Engineer: How does a binder grip a small greasy patch ringed by charges? That is the problem at this site on the response regulatory domain of LytR, a transcriptional regulatory protein from Staphylococcus aureus. Our candidate is a helical minibinder of 83 residues.

The target sequence: KALIIDDEPLARNELTYLLNEIGGFEEINEAENVKETLEALLINQYDIIFLDVNLMDENGIELGAKIQKMKEPPAIIFATAHDQYAVQAFELNATDYILKPFGQKRIEQAVNKVR

The starting binder: SRLRRLRREAERIYRLFQRRREEGRDFSPEEIQDFEKLFIRAVVRDARRLPPEAREEIYDLLDRFFPDDPENREEFERVKRQQ

Co-folded model of the target and the binder:
């Protein structure tokens, strides 16, 4: 299972398309804000989360830090237009940090780190 | 309406938190509390976009959600004071 957390519909659609091309996902869910993210995490266990740093209602780095405290945390791949948070993502032990626009090869490399 | 939608969403998510605290799987109590504080912050932020009477209805709802949790209550009061 994968969860895509991004408030931009086009970014969510592009990433969903690429993940389906890569294959191997039982289910791909989406969330566009903090409340939807919390609901998803409370209902499901995810293997991978793609997390935009700039959400309209919260800092994605802070959200990622809270997710990493889970007993069995999902792999977090930051997927964002901004490069200034890469050090913070590394300090959180994020699996990867990917810049928009998304390339299939780059997304596949990140996904393979989880396998 | 926006009030009704936010109320339903908040009630649904609160029940999920209660269930997770009862089950004790996947989350420690500390982890759940961190998420509960984030939930409180998100709901207050959305409530501020409502007319004052509707906003107070959401605040009354949140006040009832965490009656015996001083950290969540403190977060709620703190976030209400923020602009």
């Amino acid at each position: 299972k994968a969860l895509i957390i991004d408030d931009e519909p086009l970014a969510r659609n592009e990433l969903t398309y690429l993940l389906n091309e890569i294959g191997g996902f039982e289910e791909i869910n989406e969330a566009e804000n903090v409340k939807e993210t919390l609901e998803a995490l409370l209902i499901n266990q995810y293997d991978i989360i793609f997390l935009d740093v700039n959400l309209m209602d919260e800092n994605g780095i802070e959200l990622g830090a809270k997710i990493q405290k889970m007993k069995e945390p999902p792999a977090i791949i930051f997927a964002t237009a901004h490069d200034q948070y890469a050090v913070q993502a590394f300090e959180l032990n994020a699996t990867d940090y990917i810049l928009k626009p998304f390339g299939q090869k780059r997304i596949e490399q990140a996904v393979n780190k989880v396998r | 309406s926006r009030l009704r939608r936010l109320r339903r969403e908040a009630e649904r998510i609160y029940r999920l938190f209660q269930r997770r605290r009862e089950e004790g799987r996947d989350f420690s109590p500390e982890e759940i509390q961190d998420f509960e504080k984030l939930f409180i912050r998100a709901v207050v932020r959305d409530a501020r976009r409502l007319p004052p009477e509707a906003r107070e209805e959401i605040y009354d709802l949140l006040d009832r959600f965490f009656p015996d949790d001083p950290e969540n209550r403190e977060e709620f009061e703190r976030v209400k004071r923020q602009q």

Analyst: Every structure and outcome here comes from a computational prediction, and real binding may differ.

The target's patch includes Val34, Leu38, Leu42, Ile43 and Met70, bordered by lysines and acidic residues. The binder's first helix lies along target Lys35, Glu39 and Leu42. Its second helix covers target Leu38 and reaches Glu58 and Lys69, while the connecting loop meets target Gln45 and Lys71. Each step starts from the parent, meaning the best design so far.

Engineer: Assume Phe39Met and Arg45Lys are introduced into the binder's second helix. Is binding predicted to drop?

Analyst: Yes, it is predicted to drop, so the parent stays. Met39 rests against target Leu38, which the phenylalanine only grazes. Lys45 keeps the backbone hydrogen bond to target Asp57, but its salt bridge moves from target Glu58 to Asp57. Arginine's broad charged group may suit this acidic loop better, though either substitution could be responsible.

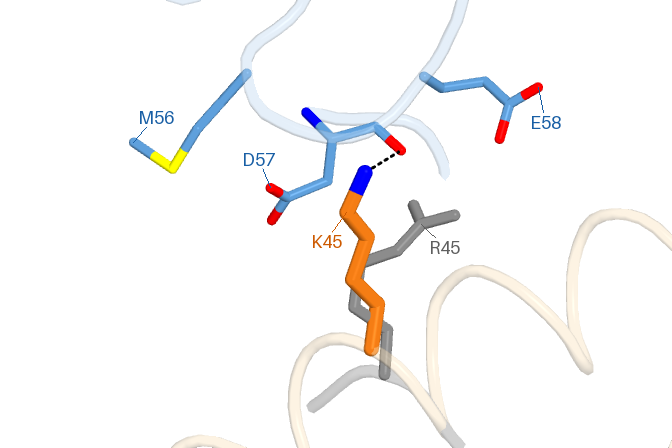
Binder Arg45Lys beside target Met56, Asp57 and Glu58, with the old side chain gray, the new one orange and target residues blue. Here and below, any dashes link polar atoms that lie close in one sampled model; only those that persist from model to model count as bonds in the text.

Engineer: Do Leu6Gln and Arg20Leu, in the first helix, help or hurt?

Analyst: They hurt predicted binding and are dropped. Leu6 lies against target Lys35, while Arg20 touches target Leu42 and hydrogen bonds to its backbone. Both replacements hardly reach those partners. Either loss might matter, and this step cannot separate them.

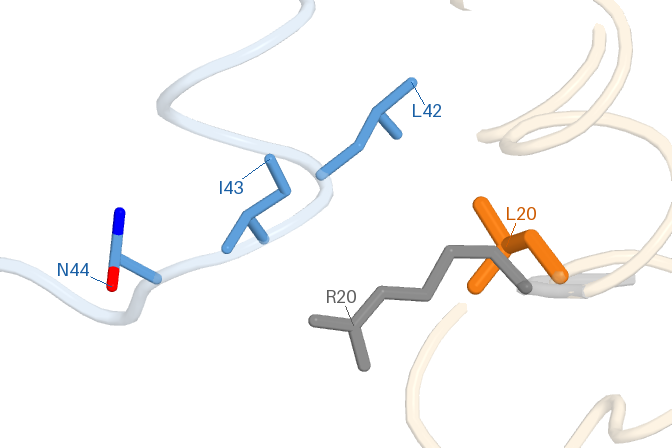
Binder Arg20Leu beside target Leu42, Ile43 and Asn44.

Engineer: Which direction does affinity move with Glu31Phe, in the second helix?

Analyst: Downward in the model, so the parent stands. The ring still lies against target Lys69 and Met70, but cannot make the glutamate's hydrogen bonds to the backbone of target Met70 and Lys71. Binder Phe27 also loses contact with that methionine. The position seems to need a polar group.

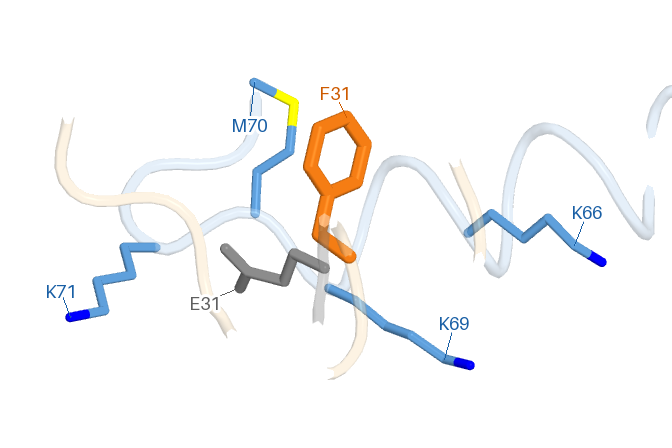
Binder Glu31Phe beside target Lys66, Lys69, Met70 and Lys71.

Engineer: Might a variant with Arg20Ala in the first helix and Asp26Arg in the loop be expected to bind more poorly?

Analyst: No, it is expected to bind better, and it becomes the parent. Ala20 gives up the hydrogen bond to target Leu42. Position 26 trades its contacts with target Gln45 and Lys71 for hydrogen bonds to the backbone of target Leu41, Leu42 and Asn44. A target helix ends there, and arginine generally suits the exposed carbonyls at such an end. The substitutions arrive together, however, so neither can take the credit alone.

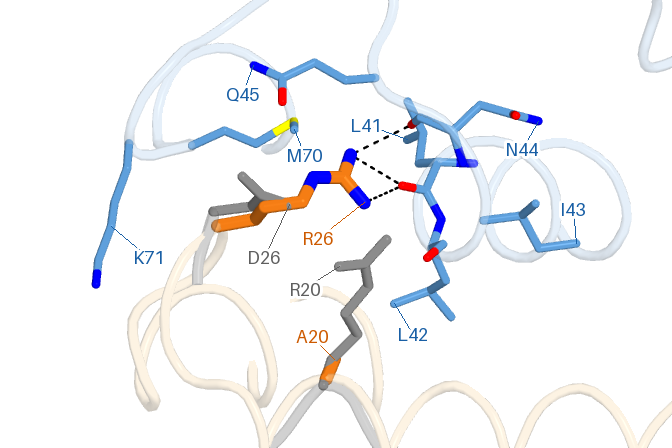
Binder Asp26Arg and Arg20Ala beside target Leu41 through Gln45, Met70 and Lys71.

Engineer: Label the variant with Phe17Leu and Leu38Met, one in each contacting helix, as gain, loss or neutral for binding.

Analyst: Neutral, by prediction, and neither is kept. Leu17 touches target Leu42 as the phenylalanine does. Binder Met38 keeps target Lys66, leaves Glu58 and reaches Val34, Leu38 and Leu63. That looks like a better hydrophobic match, yet the pair brings no net benefit.

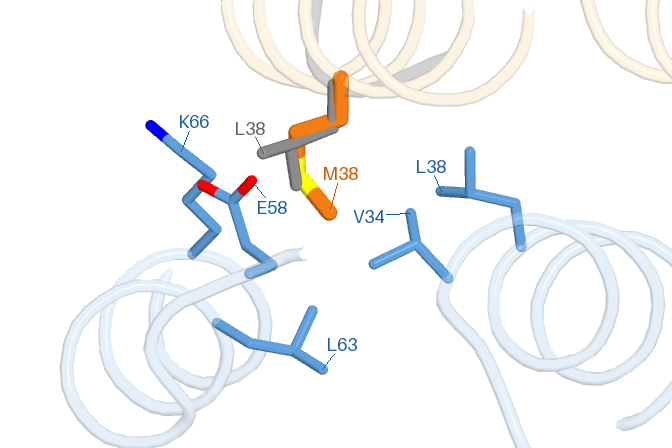
Binder Leu38Met beside target Val34, Leu38, Glu58, Leu63 and Lys66.

Engineer: Assume Arg25Lys is introduced into the loop. Is binding predicted to drop?

Analyst: No, it is predicted to stay level, and Arg25 remains. Either side chain only brushes target Lys71, so exchanging one positive residue for another probably matters little here.

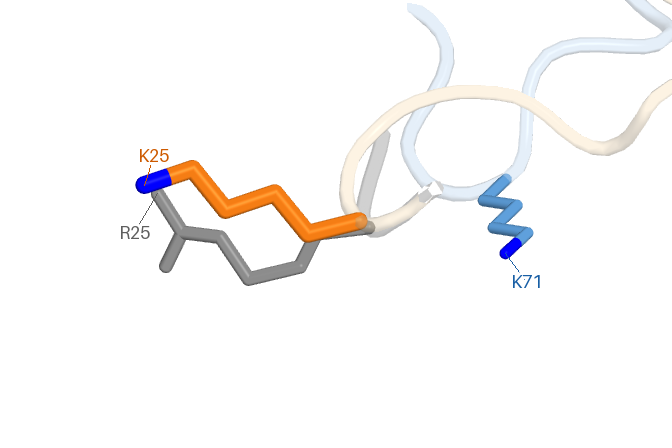
Binder Arg25Lys beside target Lys71.

Engineer: Does Arg26Glu, next along the loop, help or hurt?

Analyst: Neither, in the prediction, so Arg26 stays. Glutamate loses the hydrogen bonds to the backbone of target Leu41, Leu42 and Asn44, and instead touches and hydrogen bonds to target Gln45. The new contact may compensate, or the arginine's bonds may matter less than they appear to.

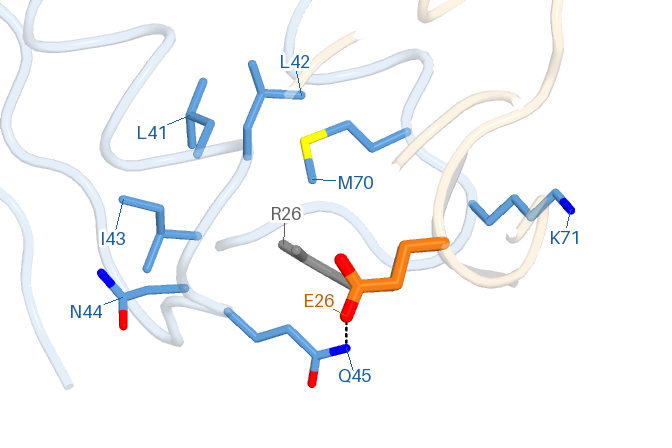
Binder Arg26Glu beside target Leu41 through Gln45, Met70 and Lys71.

Engineer: Which way does affinity move with Glu31Gln?

Analyst: Nowhere; predicted affinity stays put, as does the parent. Glutamine keeps the packing against target Lys69 and Met70, while its backbone partners shift from target Met70 and Lys71 to Lys66 and Met70. An amide can donate hydrogen bonds to carbonyls, which a carboxylate cannot. Any benefit may be offset elsewhere, since binder Phe35 leaves target Met70 and binder Arg45 loses its salt bridge.

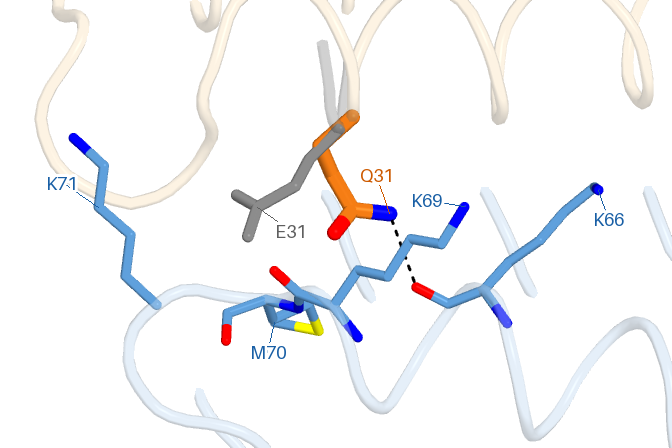
Binder Glu31Gln beside target Lys66, Lys69, Met70 and Lys71.

Engineer: Might the Arg26Ser variant be expected to bind more poorly?

Analyst: No, similar binding is expected, and the parent is unchanged. Serine loses the arginine's hydrogen bonds and scarcely reaches target Gln45 and Lys71. Since both serine and glutamate are tolerated, those bonds appear dispensable. The earlier gain may owe something to removing Asp26 or to placing alanine at binder position 20.

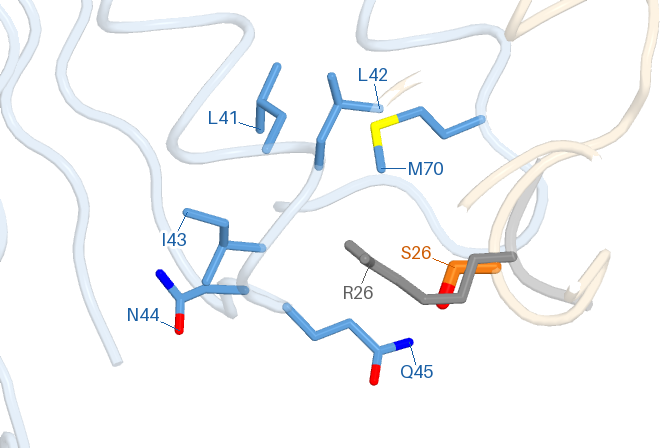
Binder Arg26Ser beside target Leu41 through Gln45 and Met70.

Engineer: Label Asp34Gln with Arg45Asn, both in the second helix, as gain, loss or neutral.

Analyst: Neutral for modelled binding, so the pair is set aside. Position 34 exchanges a salt bridge with target Lys69 for a hydrogen bond to target Lys66. The short Asn45 loses the bridge to target Glu58 and nearly all contact with Asp57. Exposed salt bridges often contribute little because water competes for them, and a new one between binder Arg41 and target Glu62 may compensate.

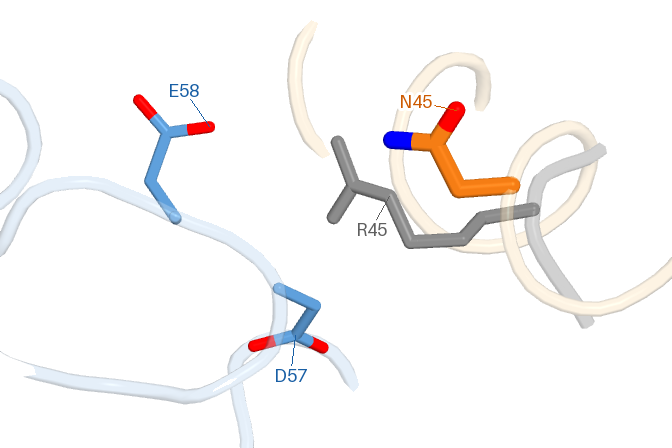
Binder Arg45Asn beside target Asp57 and Glu58.

Engineer: Assume Asp34Gln is introduced alone. Is binding predicted to drop?

Analyst: No, it is predicted to hold steady, and Asp34 stays. The same exchange of target Lys69 for Lys66 appears, as does the bridge from binder Arg41. The outcome is similar with or without Arg45Asn, which suggests that binder Arg45 is not essential, at least alongside Gln34.

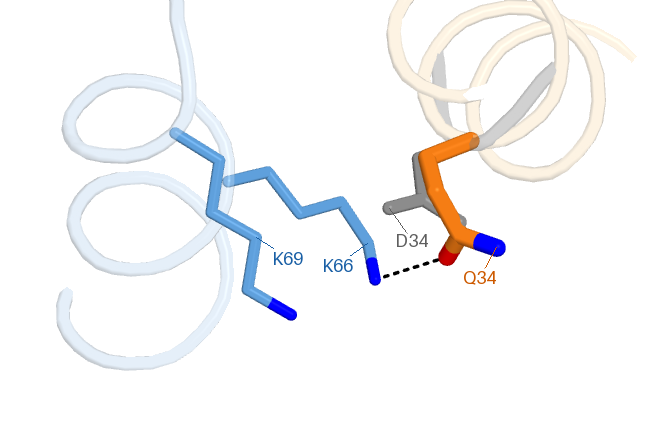
Binder Asp34Gln beside target Lys66 and Lys69.

Engineer: Does Glu31Asn help or hurt?

Analyst: It helps predicted binding, and this variant becomes the parent. Asn31 keeps the packing against target Lys69 and Met70, and bonds to the backbone of target Lys66 and Met70 in place of Met70 and Lys71. Binder Arg26 also gains a backbone-to-backbone hydrogen bond with target Lys71.

Glutamine has the same direct partners without a gain, so the amide alone is not the explanation. Perhaps the shorter side chain lets the neighbouring loop settle more favorably against the target.

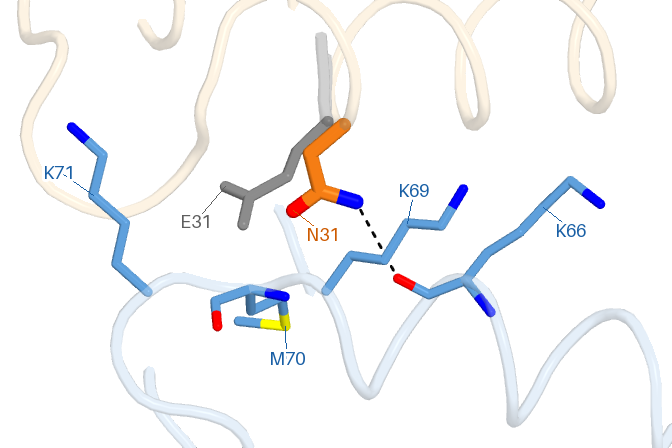
Binder Glu31Asn beside target Lys66, Lys69, Met70 and Lys71.

Engineer: Which direction does affinity move with Glu9Gln and Phe17Met, in the first helix?

Analyst: Slightly upward, by prediction, and both are carried forward. Gln9 still lies against target Lys35, giving up the salt bridge but also removing a negative charge close to target Glu39. Met17 keeps the phenylalanine's contact with target Leu42. Relief of repulsion is a plausible reason, although neither substitution is tested alone.

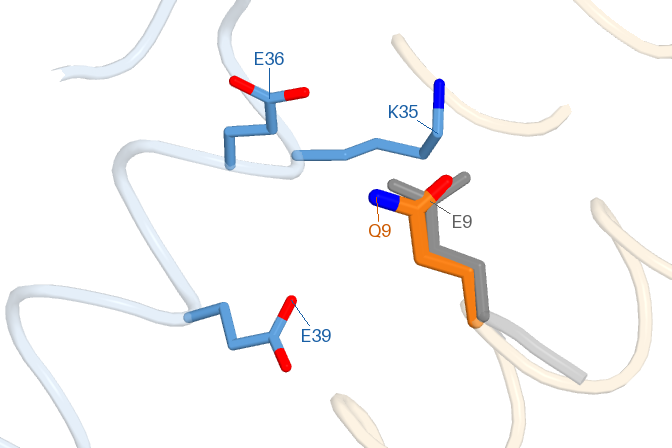
Binder Glu9Gln beside target Lys35, Glu36 and Glu39.

Engineer: Might the loop variant with Gly24Asp and Phe27Arg be expected to bind more poorly?

Analyst: Yes, poorer binding is expected, so the parent stays. Asp24 replaces a backbone hydrogen bond to target Lys71 with a salt bridge. Phe27 spans target Leu42 and Met70, whereas Arg27 leaves Met70 to pack and hydrogen bond along target Leu42 through Gln45. Binder Met17 loses target Leu42, and binder Arg26 shifts toward target Glu72. The new polar contacts may not repay the lost hydrophobic cover, or the loop may need glycine's flexibility.

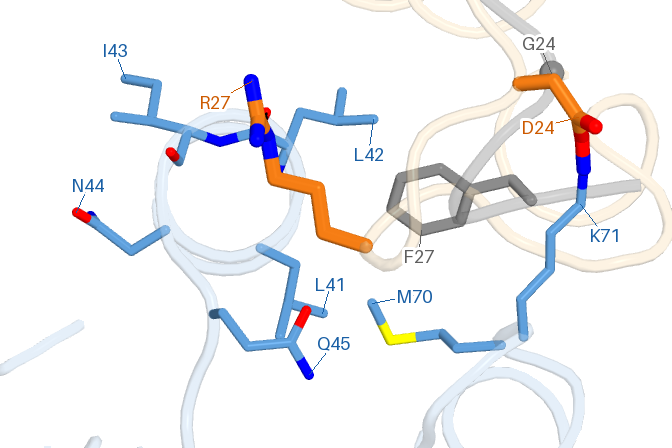
Binder Phe27Arg and Gly24Asp, with the old binder laid onto the new pose, beside target Leu41 through Gln45, Met70 and Lys71.

Engineer: Which design comes out best overall?

Analyst: The one carrying Glu9Gln, Phe17Met, Arg20Ala, Asp26Arg and Glu31Asn. It is predicted to bind far better than the starting design, and its interface is modelled with confidence.

Its sequence: SRLRRLRRQAERIYRLMQRAREEGRRFSPENIQDFEKLFIRAVVRDARRLPPEAREEIYDLLDRFFPDDPENREEFERVKRQQ

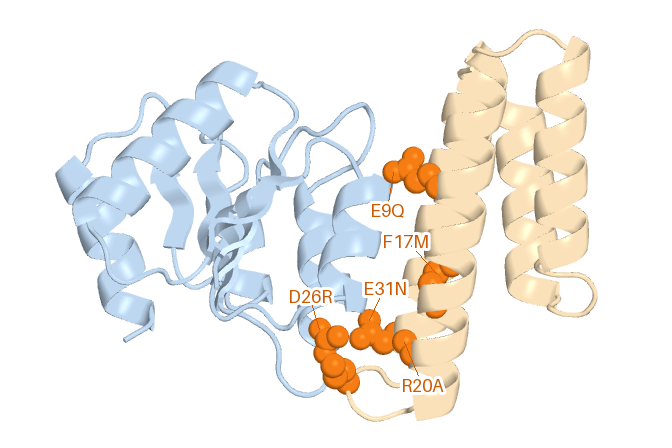
The whole final complex, with the target pale blue, the binder pale orange and side chains that differ from the start as orange spheres.

Engineer: What does this target want from a binder?

Analyst: The predictions favor a hydrophobic centre with well-fitted polar edges. Binder Leu16, Met17 and Phe27 cover target Leu42, binder Phe35 and Leu38 cover target Leu38, and binder Ala42 sits against target Val34. Several of these are never varied, so their importance is inferred from contacts alone.

The clearest preference is at binder position 31, for a short amide that bonds to the target's backbone. Asparagine does better than glutamate, glutamine only matches it, and phenylalanine does worse. Alanine at 20 with arginine at 26 is favored as a pair, though 26 also accepts glutamate or serine. Neutral Gln9 with Met17 adds a little.

Around the rim, binder Arg12, Arg41 and Arg45 face target acids, and binder Glu30, Asp34 and Asp46 face target lysines, although 34 and 45 tolerate the amides tried. The predictions argue against an aromatic ring at 31 and against the pairs Phe39Met with Arg45Lys, Leu6Gln with Arg20Leu, and Gly24Asp with Phe27Arg, even where they create new contacts.